Fitting an antibody to the ribosomal silencing factor RsfS

The surface of RsfS covered by this binder spans an exposed loop, the face of a beta sheet and a neighbouring helical patch. It mixes aromatic and aliphatic side chains with a few charged ones. The target is a bacterial protein, and the binder is an antibody Fv. All structures and binding outcomes here come from computation, and none is an experimental measurement.

Target sequence: MEGAILARRIVDLLADRQAEDILLLDIGKVTLFADYFVIASAETTRQMRALCDALDSELAKDGITPYGREGEPDSGWILLDLGDVIVHIFAPDERNFYDLEGLYRAATPVVRIQ

Starting design: VH: DVQLQESGPSLVKPSQTLSLTCSVTGDFIILNVWSWIRKFPGNRLEYMGYVYWYGSTYYNPSLKSRISITRDTSKNQYYLDLNSVTTEDTATYYCANLDQGYWGQGTLVTVSA VL: DIVLTQSPATLSVTPGNSVSLSCRASQSIDDDLHWYQQKSHESPRLLIKFASTRESGIPSRFSGSGSGTDFTLSINSVETEDFGMYFCQQVKGKTLTFGGGTKLEIK

Co-folded model of the target and the binder:
Amino acid sequence: MEGAILARRIVDLLADRQAEDILLLDIGKVTLFADYFVIASAETTRQMRALCDALDSELAKDGITPYGREGEPDSGWILLDLGDVIVHIFAPDERNFYDLEGLYRAATPVVRIQ
Amino acid sequence: DVQLQESGPSLVKPSQTLSLTCSVTGDFIILNVWSWIRKFPGNRLEYMGYVYWYGSTYYNPSLKSRISITRDTSKNQYYLDLNSVTTEDTATYYCANLDQGYWGQGTLVTVSA
Amino acid sequence: DIVLTQSPATLSVTPGNSVSLSCRASQSIDDDLHWYQQKSHESPRLLIKFASTRESGIPSRFSGSGSGTDFTLSINSVETEDFGMYFCQQVKGKTLTFGGGTKLEIK
Repeated sequence: MEGAILARRIVDLLADRQAEDILLLDIGKVTLFADYFVIASAETTRQMRALCDALDSELAKDGITPYGREGEPDSGWILLDLGDVIVHIFAPDERNFYDLEGLYRAATPVVRIQ
Repeated sequence: DVQLQESGPSLVKPSQTLSLTCSVTGDFIILNVWSWIRKFPGNRLEYMGYVYWYGSTYYNPSLKSRISITRDTSKNQYYLDLNSVTTEDTATYYCANLDQGYWGQGTLVTVSA
Repeated sequence: DIVLTQSPATLSVTPGNSVSLSCRASQSIDDDLHWYQQKSHESPRLLIKFASTRESGIPSRFSGSGSGTDFTLSINSVETEDFGMYFCQQVKGKTLTFGGGTKLEIK
């Protein structure tokens, strides 16, 4: 699946599962190591776990196995490496604290939901 | 602003392990990909490897039996271990964030008996 | 590995004149080429990303061009602070590689 198509599918999956403040960034000219970030918020540990489970299930149906992952739902930050697409799910406080969007301010926003 | 600083011994004996530390300020190492690069006498640059923001690594195949890159996110540091060094490993070693163009000042490591 | 060949190995120039530095890749790397400057006793400094995008803070006299296998760094009206080593770096492959460098020196 092409990276842009995969990134938009991840945005749709997260939106369908009520993730908040979803941002798709084109980072291909900002980092050597991926083409897109998908960034979203989950209000609770339970919601974060549910989002991760939903992503795993839906990606498995497409035959997509992550290259790597980091973090746990109760840590407030989950990273999922899908190759060209990196998914970041944050608790709101952690999202503001780390300010990943500010770090990658040279990136091009493609989609913003909520 | 982001600053990187290499530290470690300047002299290592052949067959030993060269161990270096990169200390990072102004950025959280978990948010980026971090590299080690070395410059040999004669100005040749060699990319050694990197650690991803999720902790996995990629190593230059020419080094992969001898190199280890690790990190400690609580100290905001990442590390280079190069095993079984020879005099041909004498070089200036740099830690770097290649995406944003931040490099440490470099540290010369001499491998000599 | 993708081999980068830089030419010339040394380029002597009088300040005020313009120069071009060449980098050739052993296979197509699209625009996935960066240019670095390294002066004596300093760390490499990123000048140009992706063949032609100048980094913030880099003087406009520096420009990059090319795609595929042939790339050029141009310096219009060389200044005394420009003397030093210049390296190209390919970022297409997983194993990043550097060219052998071009030394820019005063004539």

Numbering runs sequentially along each chain and follows no antibody scheme. Binder residues are marked heavy-chain or light-chain, and unmarked residues belong to the target. Each variant is built on the best design so far and compared with it.

1. Suppose heavy-chain D27N were present: would the antibody become a poorer binder? No, it is predicted to be about as good as before. In CDR-H1, the aspartate only grazes Leu103, while the neutral asparagine rests against it. Elsewhere, heavy-chain Tyr54 loses its hydrogen bond to Asp81. The starting design stays.

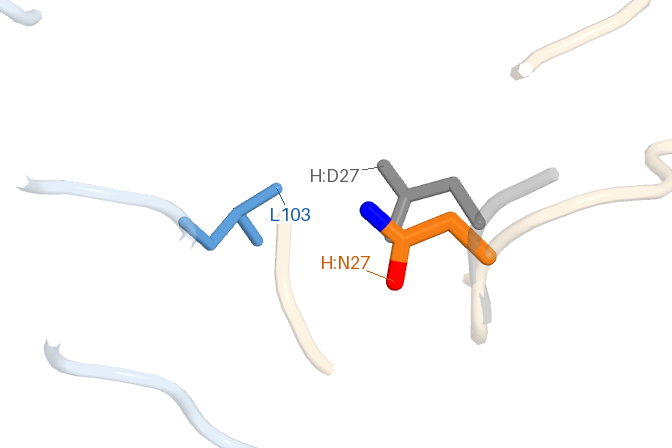
Heavy-chain D27N beside Leu103, with the old side chain gray, the new one orange and target residues blue. Throughout, dashed lines are the polar contacts of just the one model drawn; the description keeps to bonds found in a majority of the models.

2. If you tried heavy-chain I30W/L31G/L98I with light-chain D31R, what would you anticipate for binding? Essentially no predicted change. The tryptophan extends beyond Trp77 to Tyr98 and Leu100, perhaps making up for the packing lost when its neighbour becomes glycine. The CDR-H3 isoleucine settles against Leu32 and Phe33, but the light-chain salt bridge to Lys29 disappears. The pose shifts, and the changes are not kept.

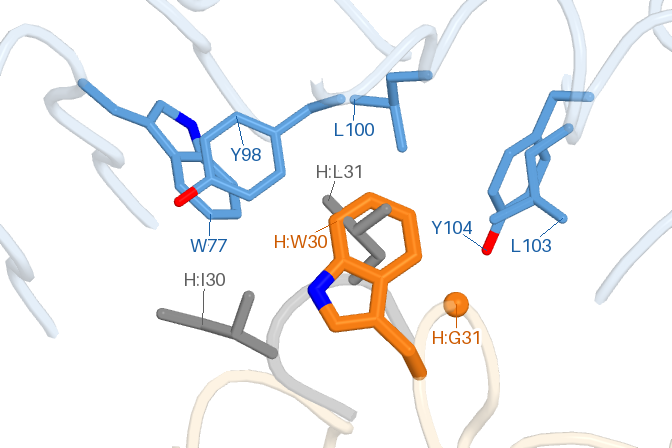
Heavy-chain L31G/I30W with Trp77, Tyr98, Leu100, Leu103 and Tyr104.

3. Is the variant with heavy-chain F28N/L31F/Y52D and light-chain V91I a poorer binder than the best design so far? Yes, it is predicted to be poorer. The original side chains touch Phe97 and Tyr98, Trp77 and Leu103, Phe33, and Leu32, respectively. Trading two aromatic rings for polar groups may weaken this hydrophobic cover, but the variant cannot be placed reliably, so its contacts are unknown.

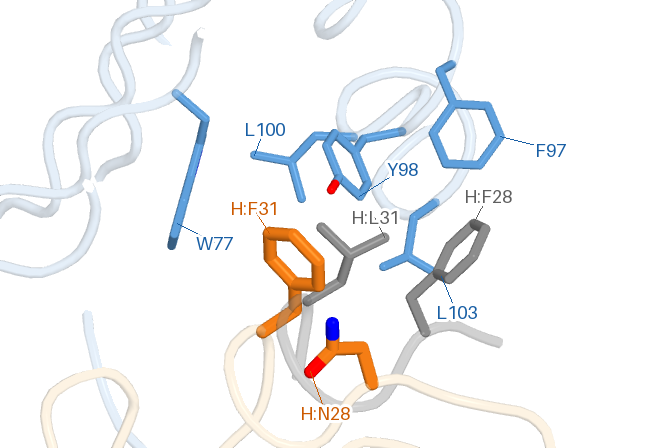
Heavy-chain L31F/F28N with Trp77, Phe97, Tyr98, Leu100 and Leu103.

4. If heavy-chain F28L/D99T and light-chain K49M went in, would the complex be more or less stable? Less stable, by prediction. Heavy-chain Phe28 lies against Phe97 and Tyr98, and heavy-chain Asp99 in CDR-H3 hydrogen-bonds to Thr31 and the Leu32 backbone. The light-chain framework lysine makes little contact. Losing the ring or the carboxylate could hurt, though no trustworthy pose emerges to tell us.

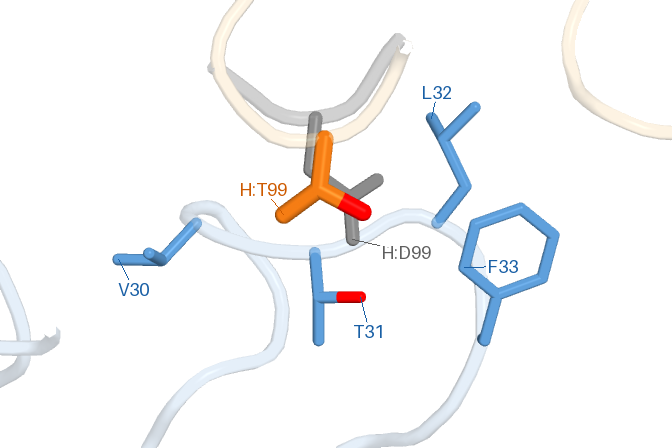
Heavy-chain D99T, laid onto the earlier pose, with Val30, Thr31, Leu32 and Phe33.

5. Should I prioritize heavy-chain L31I when choosing which binders to make? There is no particular reason to, as predicted binding is unchanged. Like leucine, isoleucine sits against Trp77, Tyr98 and Leu103. It adds Leu100 but lacks the backbone hydrogen bond to Tyr104. These similarly sized hydrophobic residues seem interchangeable here, and leucine stays.

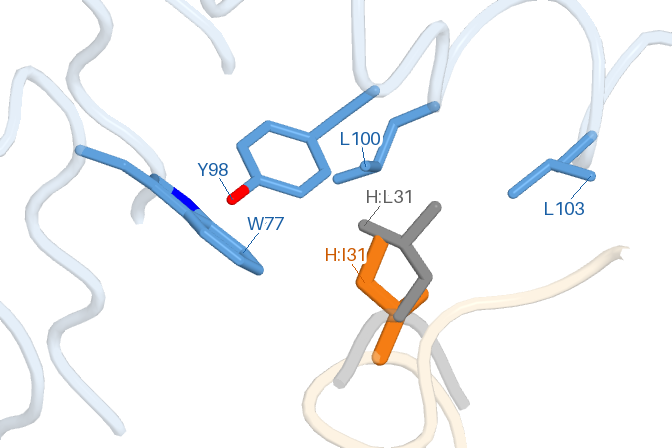
Heavy-chain L31I with Trp77, Tyr98, Leu100 and Leu103.

6. Would you expect light-chain V91S to loosen the binder's hold? No, it is predicted to tighten it. Valine and serine both touch Leu32 from CDR-L3, so the local contact does not explain the gain. The smaller side chain may let the interface settle differently: light-chain Leu96 now meets Phe33 and heavy-chain Tyr54 meets Trp77, although heavy-chain Phe28 leaves the helical patch. This becomes the best design so far.

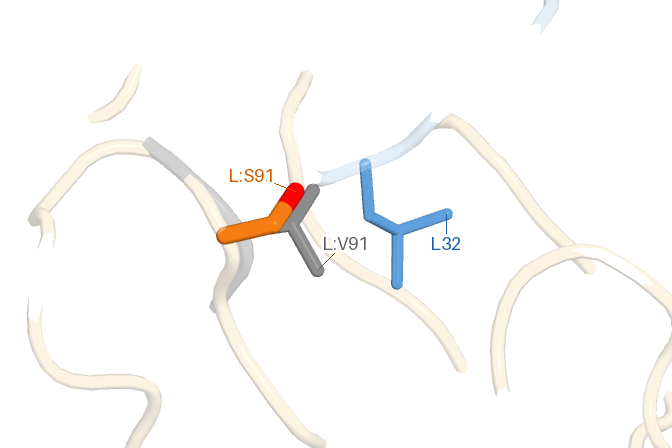
Light-chain V91S beside Leu32, with the old binder laid onto the new pose.

7. Suppose heavy-chain L31F/Y52S/Y54S were present: would binding suffer? No, it is predicted to be far better. In the best design so far, the leucine reaches only Leu103, whereas phenylalanine nestles among Trp77, His88, Phe90, Tyr98 and Leu100, a largely aromatic pocket well suited to a ring. In CDR-H2, both tyrosines give up their packing on the sheet, and heavy-chain Ser54 takes over hydrogen bonding to Asp81. Heavy-chain Phe28 returns to the helical patch, and heavy-chain Arg71 pairs with Glu70. The serines may make room for this fit, but credit belongs to the set, which is carried forward.

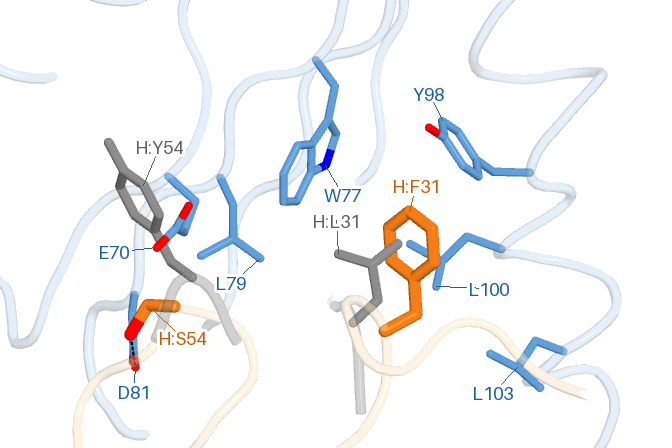
Heavy-chain Y54S/L31F with Glu70, Trp77, Leu79, Asp81, Tyr98, Leu100 and Leu103, the old binder laid onto the new pose.

8. What would you anticipate from heavy-chain N32Q/S56R/Q100W with light-chain K92Y? A predicted improvement. The CDR-H2 arginine replaces a hydrogen bond to Asp81 with a salt bridge and leans on Tyr67. The CDR-H3 tryptophan spans Val30, Leu103 and Tyr104, a hydrophobic surface its predecessor scarcely reaches. Heavy-chain Gln32 also rests on Leu103, while light-chain position 92 has no lasting contact with either side chain. All four changes are kept.

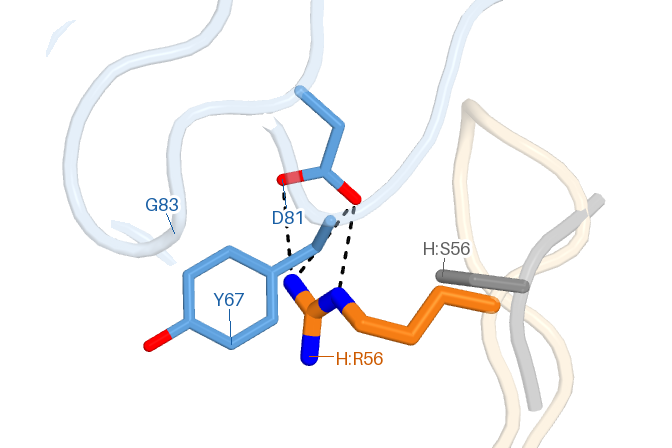
Heavy-chain S56R with Tyr67, Asp81 and Gly83.

9. Is heavy-chain F31A/S52Y/R56M/D99T a poorer binder than the best design so far? Yes, it is predicted to be far poorer. Alanine vacates the aromatic pocket, methionine cannot form a salt bridge with Asp81, and threonine loses the hydrogen bonds to Thr31 and Leu32. The tyrosine finds Phe33 and Ile86 in a shifted pose, apparently too little compensation.

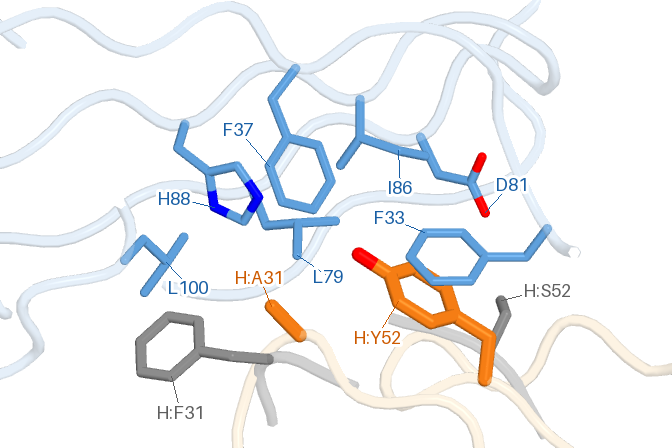
Heavy-chain F31A/S52Y with Phe33, Phe37, Leu79, Asp81, Ile86, His88 and Leu100.

10. With light-chain F50Y, would the complex be more or less stable? About equally stable in the model. The CDR-L2 ring stays against Lys29, and its new hydroxyl can account for a hydrogen bond to the Gly28 backbone. However, it leaves Leu32, and light-chain Lys49 loses its bond to the Val30 backbone. The exchange looks even, and phenylalanine stays.

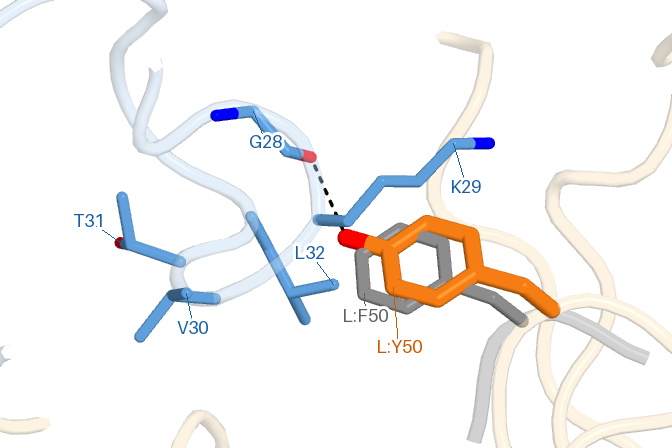
Light-chain F50Y beside the loop from Gly28 to Leu32.

11. Should I prioritize heavy-chain Y50W/S54D/L98I? No, predicted binding falls sharply. The new aspartate puts a negative charge beside Asp81, where serine offers a hydrogen bond, so repulsion is a plausible cause. The tryptophan contacts Leu32 instead of Phe33, and the isoleucine only brushes Leu32. The pose also moves, with heavy-chain Phe28 leaving the helical patch.

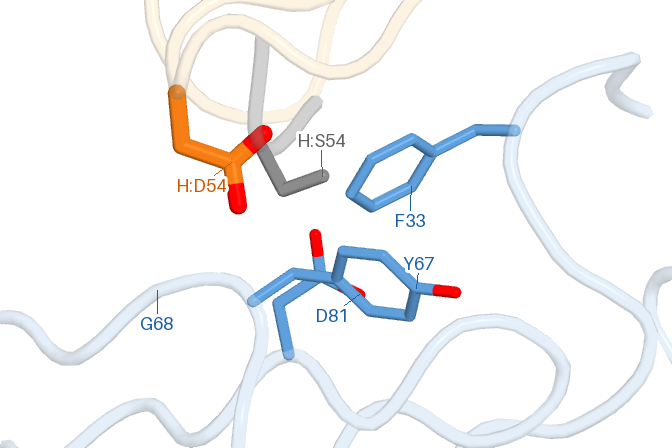
Heavy-chain S54D with Phe33, Tyr67, Gly68 and Asp81, the old binder laid onto the new pose.

12. Would you expect heavy-chain F31L/R56S/W100Q to loosen the hold? Yes, it is predicted to loosen. All three restore starting residues. Leucine keeps much of the pocket but misses Phe90, serine reduces the Asp81 salt bridge to a hydrogen bond, and glutamine gives up the tryptophan's broad packing. This supports the larger side chains as a group.

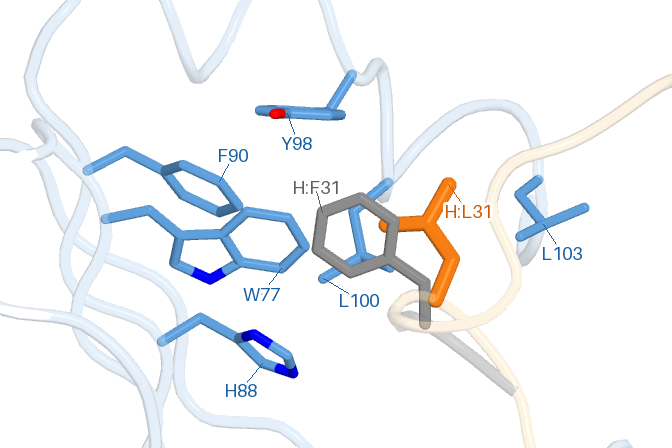
Heavy-chain F31L with Trp77, His88, Phe90, Tyr98, Leu100 and Leu103.

13. Suppose heavy-chain F28Y/L98F/D99S and light-chain D32W were present: would the binder be poorer? Yes, far poorer in the prediction. Serine bonds to the backbone of Val30 and Thr31 but loses the aspartate's contacts with Leu32 and Phe33. The tyrosine misses Phe97, and the new phenylalanine hardly reaches Leu32. The tryptophan does cover Lys29 and Leu32, though light-chain His34 loses its own Leu32 contact. Extra bulk may disturb the fit around this loop.

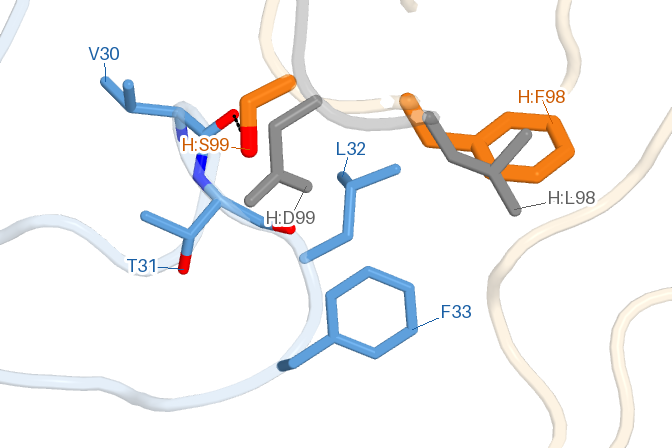
Heavy-chain D99S/L98F with Val30, Thr31, Leu32 and Phe33.

14. If you tried heavy-chain F31M/S52H with light-chain K49M, what would happen to binding? A large predicted decline. Methionine stays in the pocket but misses Phe90, Tyr98 and the backbone bond to Tyr104, suggesting that a flexible chain is an imperfect substitute for the ring. Histidine, like serine, only skims Asp81. The light-chain change removes a hydrogen bond to Val30, and heavy-chain Trp53 slips off Thr31 and Phe33.

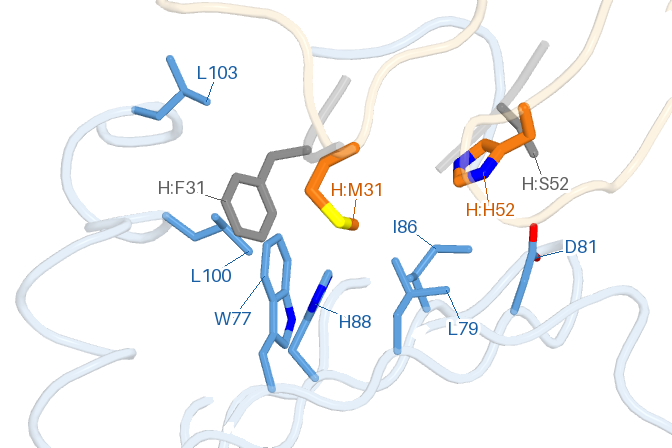
Heavy-chain F31M/S52H with Trp77, Leu79, Asp81, Ile86, His88, Leu100 and Leu103.

15. Is heavy-chain D27G/D99Y with light-chain D31N poorer than the best design so far? Yes, it is modelled as a much poorer binder. Tyrosine lies against Val30, Thr31 and Tyr104 without the aspartate's hydrogen bonds, and the neutral light-chain asparagine gives up the Lys29 salt bridge. The glycine removes only a marginal contact with Leu103, so the polar losses seem the likelier cause.

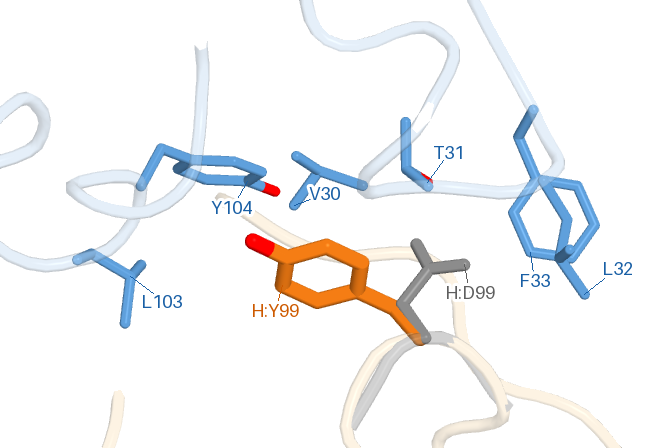
Heavy-chain D99Y with Val30, Thr31, Leu32, Phe33, Leu103 and Tyr104.

16. If heavy-chain D27M/F28L/V33P/S52K went in, would the complex be more or less stable? Much less stable, the model suggests. Lysine gains a salt bridge to Asp81 and a hydrogen bond to the Gly83 backbone, while leucine loses Phe97. Methionine remains peripheral, and proline keeps the Phe33 contact. These contacts do not explain so large a drop, although proline might strain CDR-H1.

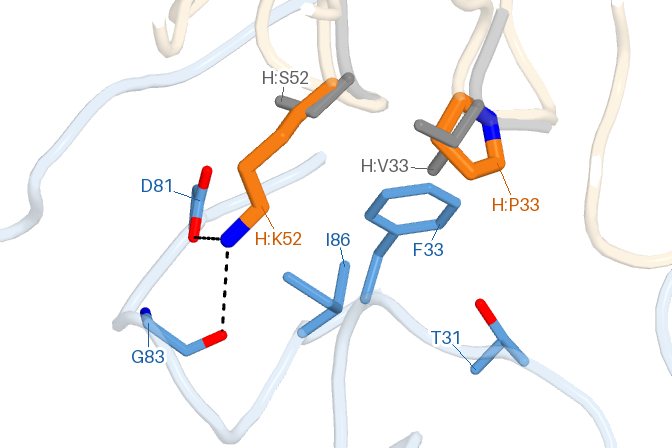
Heavy-chain S52K/V33P with Thr31, Phe33, Asp81, Gly83 and Ile86.

17. Should I prioritize heavy-chain D27L/I30Y with light-chain S91Y? No, computed binding falls steeply. The new residues meet the same partners as the old: Leu103 faintly, Trp77 and Leu32. Yet heavy-chain Leu98 and light-chain His34 both lose Leu32. The light-chain tyrosine may crowd them out, which would fit the earlier gain from serine, but its effect is not isolated.

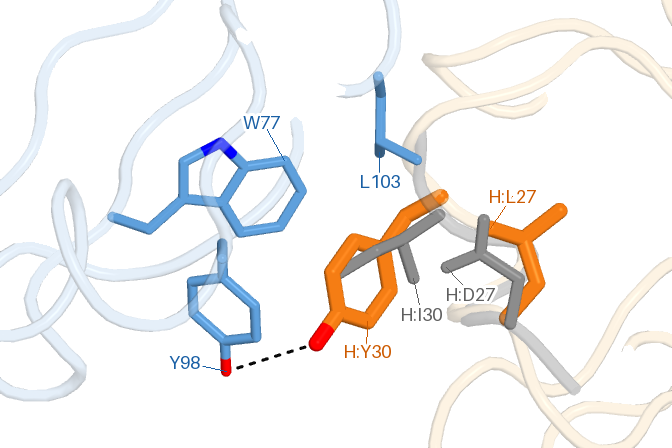
Heavy-chain I30Y/D27L with Trp77, Tyr98 and Leu103.

18. Would you expect light-chain L96T to loosen the hold? No, the predicted hold is about the same. The smaller, polar threonine loses the leucine's contact with Phe33. Nearby in CDR-L3, light-chain Lys94 now meets Phe33 and Ala34 and forms a salt bridge with Asp35, perhaps compensating. Leucine stays.

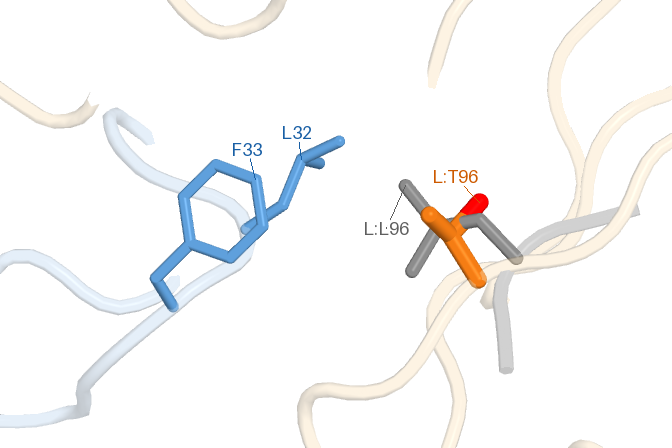
Light-chain L96T with Leu32 and Phe33.

The best design overall is variant 8, carrying heavy-chain L31F/N32Q/Y52S/Y54S/S56R/Q100W and light-chain V91S/K92Y. It is predicted to bind far better than the starting design, with a confidently modelled interface.

Final design: VH: DVQLQESGPSLVKPSQTLSLTCSVTGDFIIFQVWSWIRKFPGNRLEYMGYVSWSGRTYYNPSLKSRISITRDTSKNQYYLDLNSVTTEDTATYYCANLDWGYWGQGTLVTVSA VL: DIVLTQSPATLSVTPGNSVSLSCRASQSIDDDLHWYQQKSHESPRLLIKFASTRESGIPSRFSGSGSGTDFTLSINSVETEDFGMYFCQQSYGKTLTFGGGTKLEIK

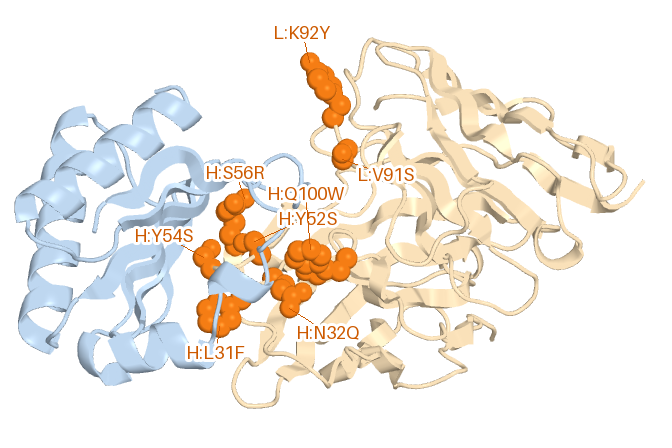
The final complex, with the target pale blue, the binder pale orange and side chains that differ from the start as orange spheres.

What does RsfS want from a binder? On the pocket and helical patch, the predictions favor aromatic side chains: heavy-chain Phe31 among Trp77, Phe90, Tyr98 and Leu100, heavy-chain Phe28 on Phe97 and Tyr98, and heavy-chain Trp100 across Val30, Leu103 and Tyr104. Near Asp81, they favor small serines at heavy-chain positions 52 and 54, with heavy-chain Arg56 supplying positive charge.

Along the exposed loop, the favored design uses heavy-chain Asp99 to hydrogen-bond with Thr31 and the Leu32 backbone. Heavy-chain Tyr50 and Trp53 cover Phe33, while heavy-chain Leu98 and the small light-chain Ser91 meet Leu32. Heavy-chain position 27 and light-chain positions 50 and 96 tolerate the modest single changes tried.

The predictions argue against negative charge beside Asp81, shrinking heavy-chain Phe31, replacing heavy-chain Asp99 or Phe28, and adding bulk at heavy-chain position 52 or light-chain position 91. These warnings come from combined changes, so each is an inference about the individual position.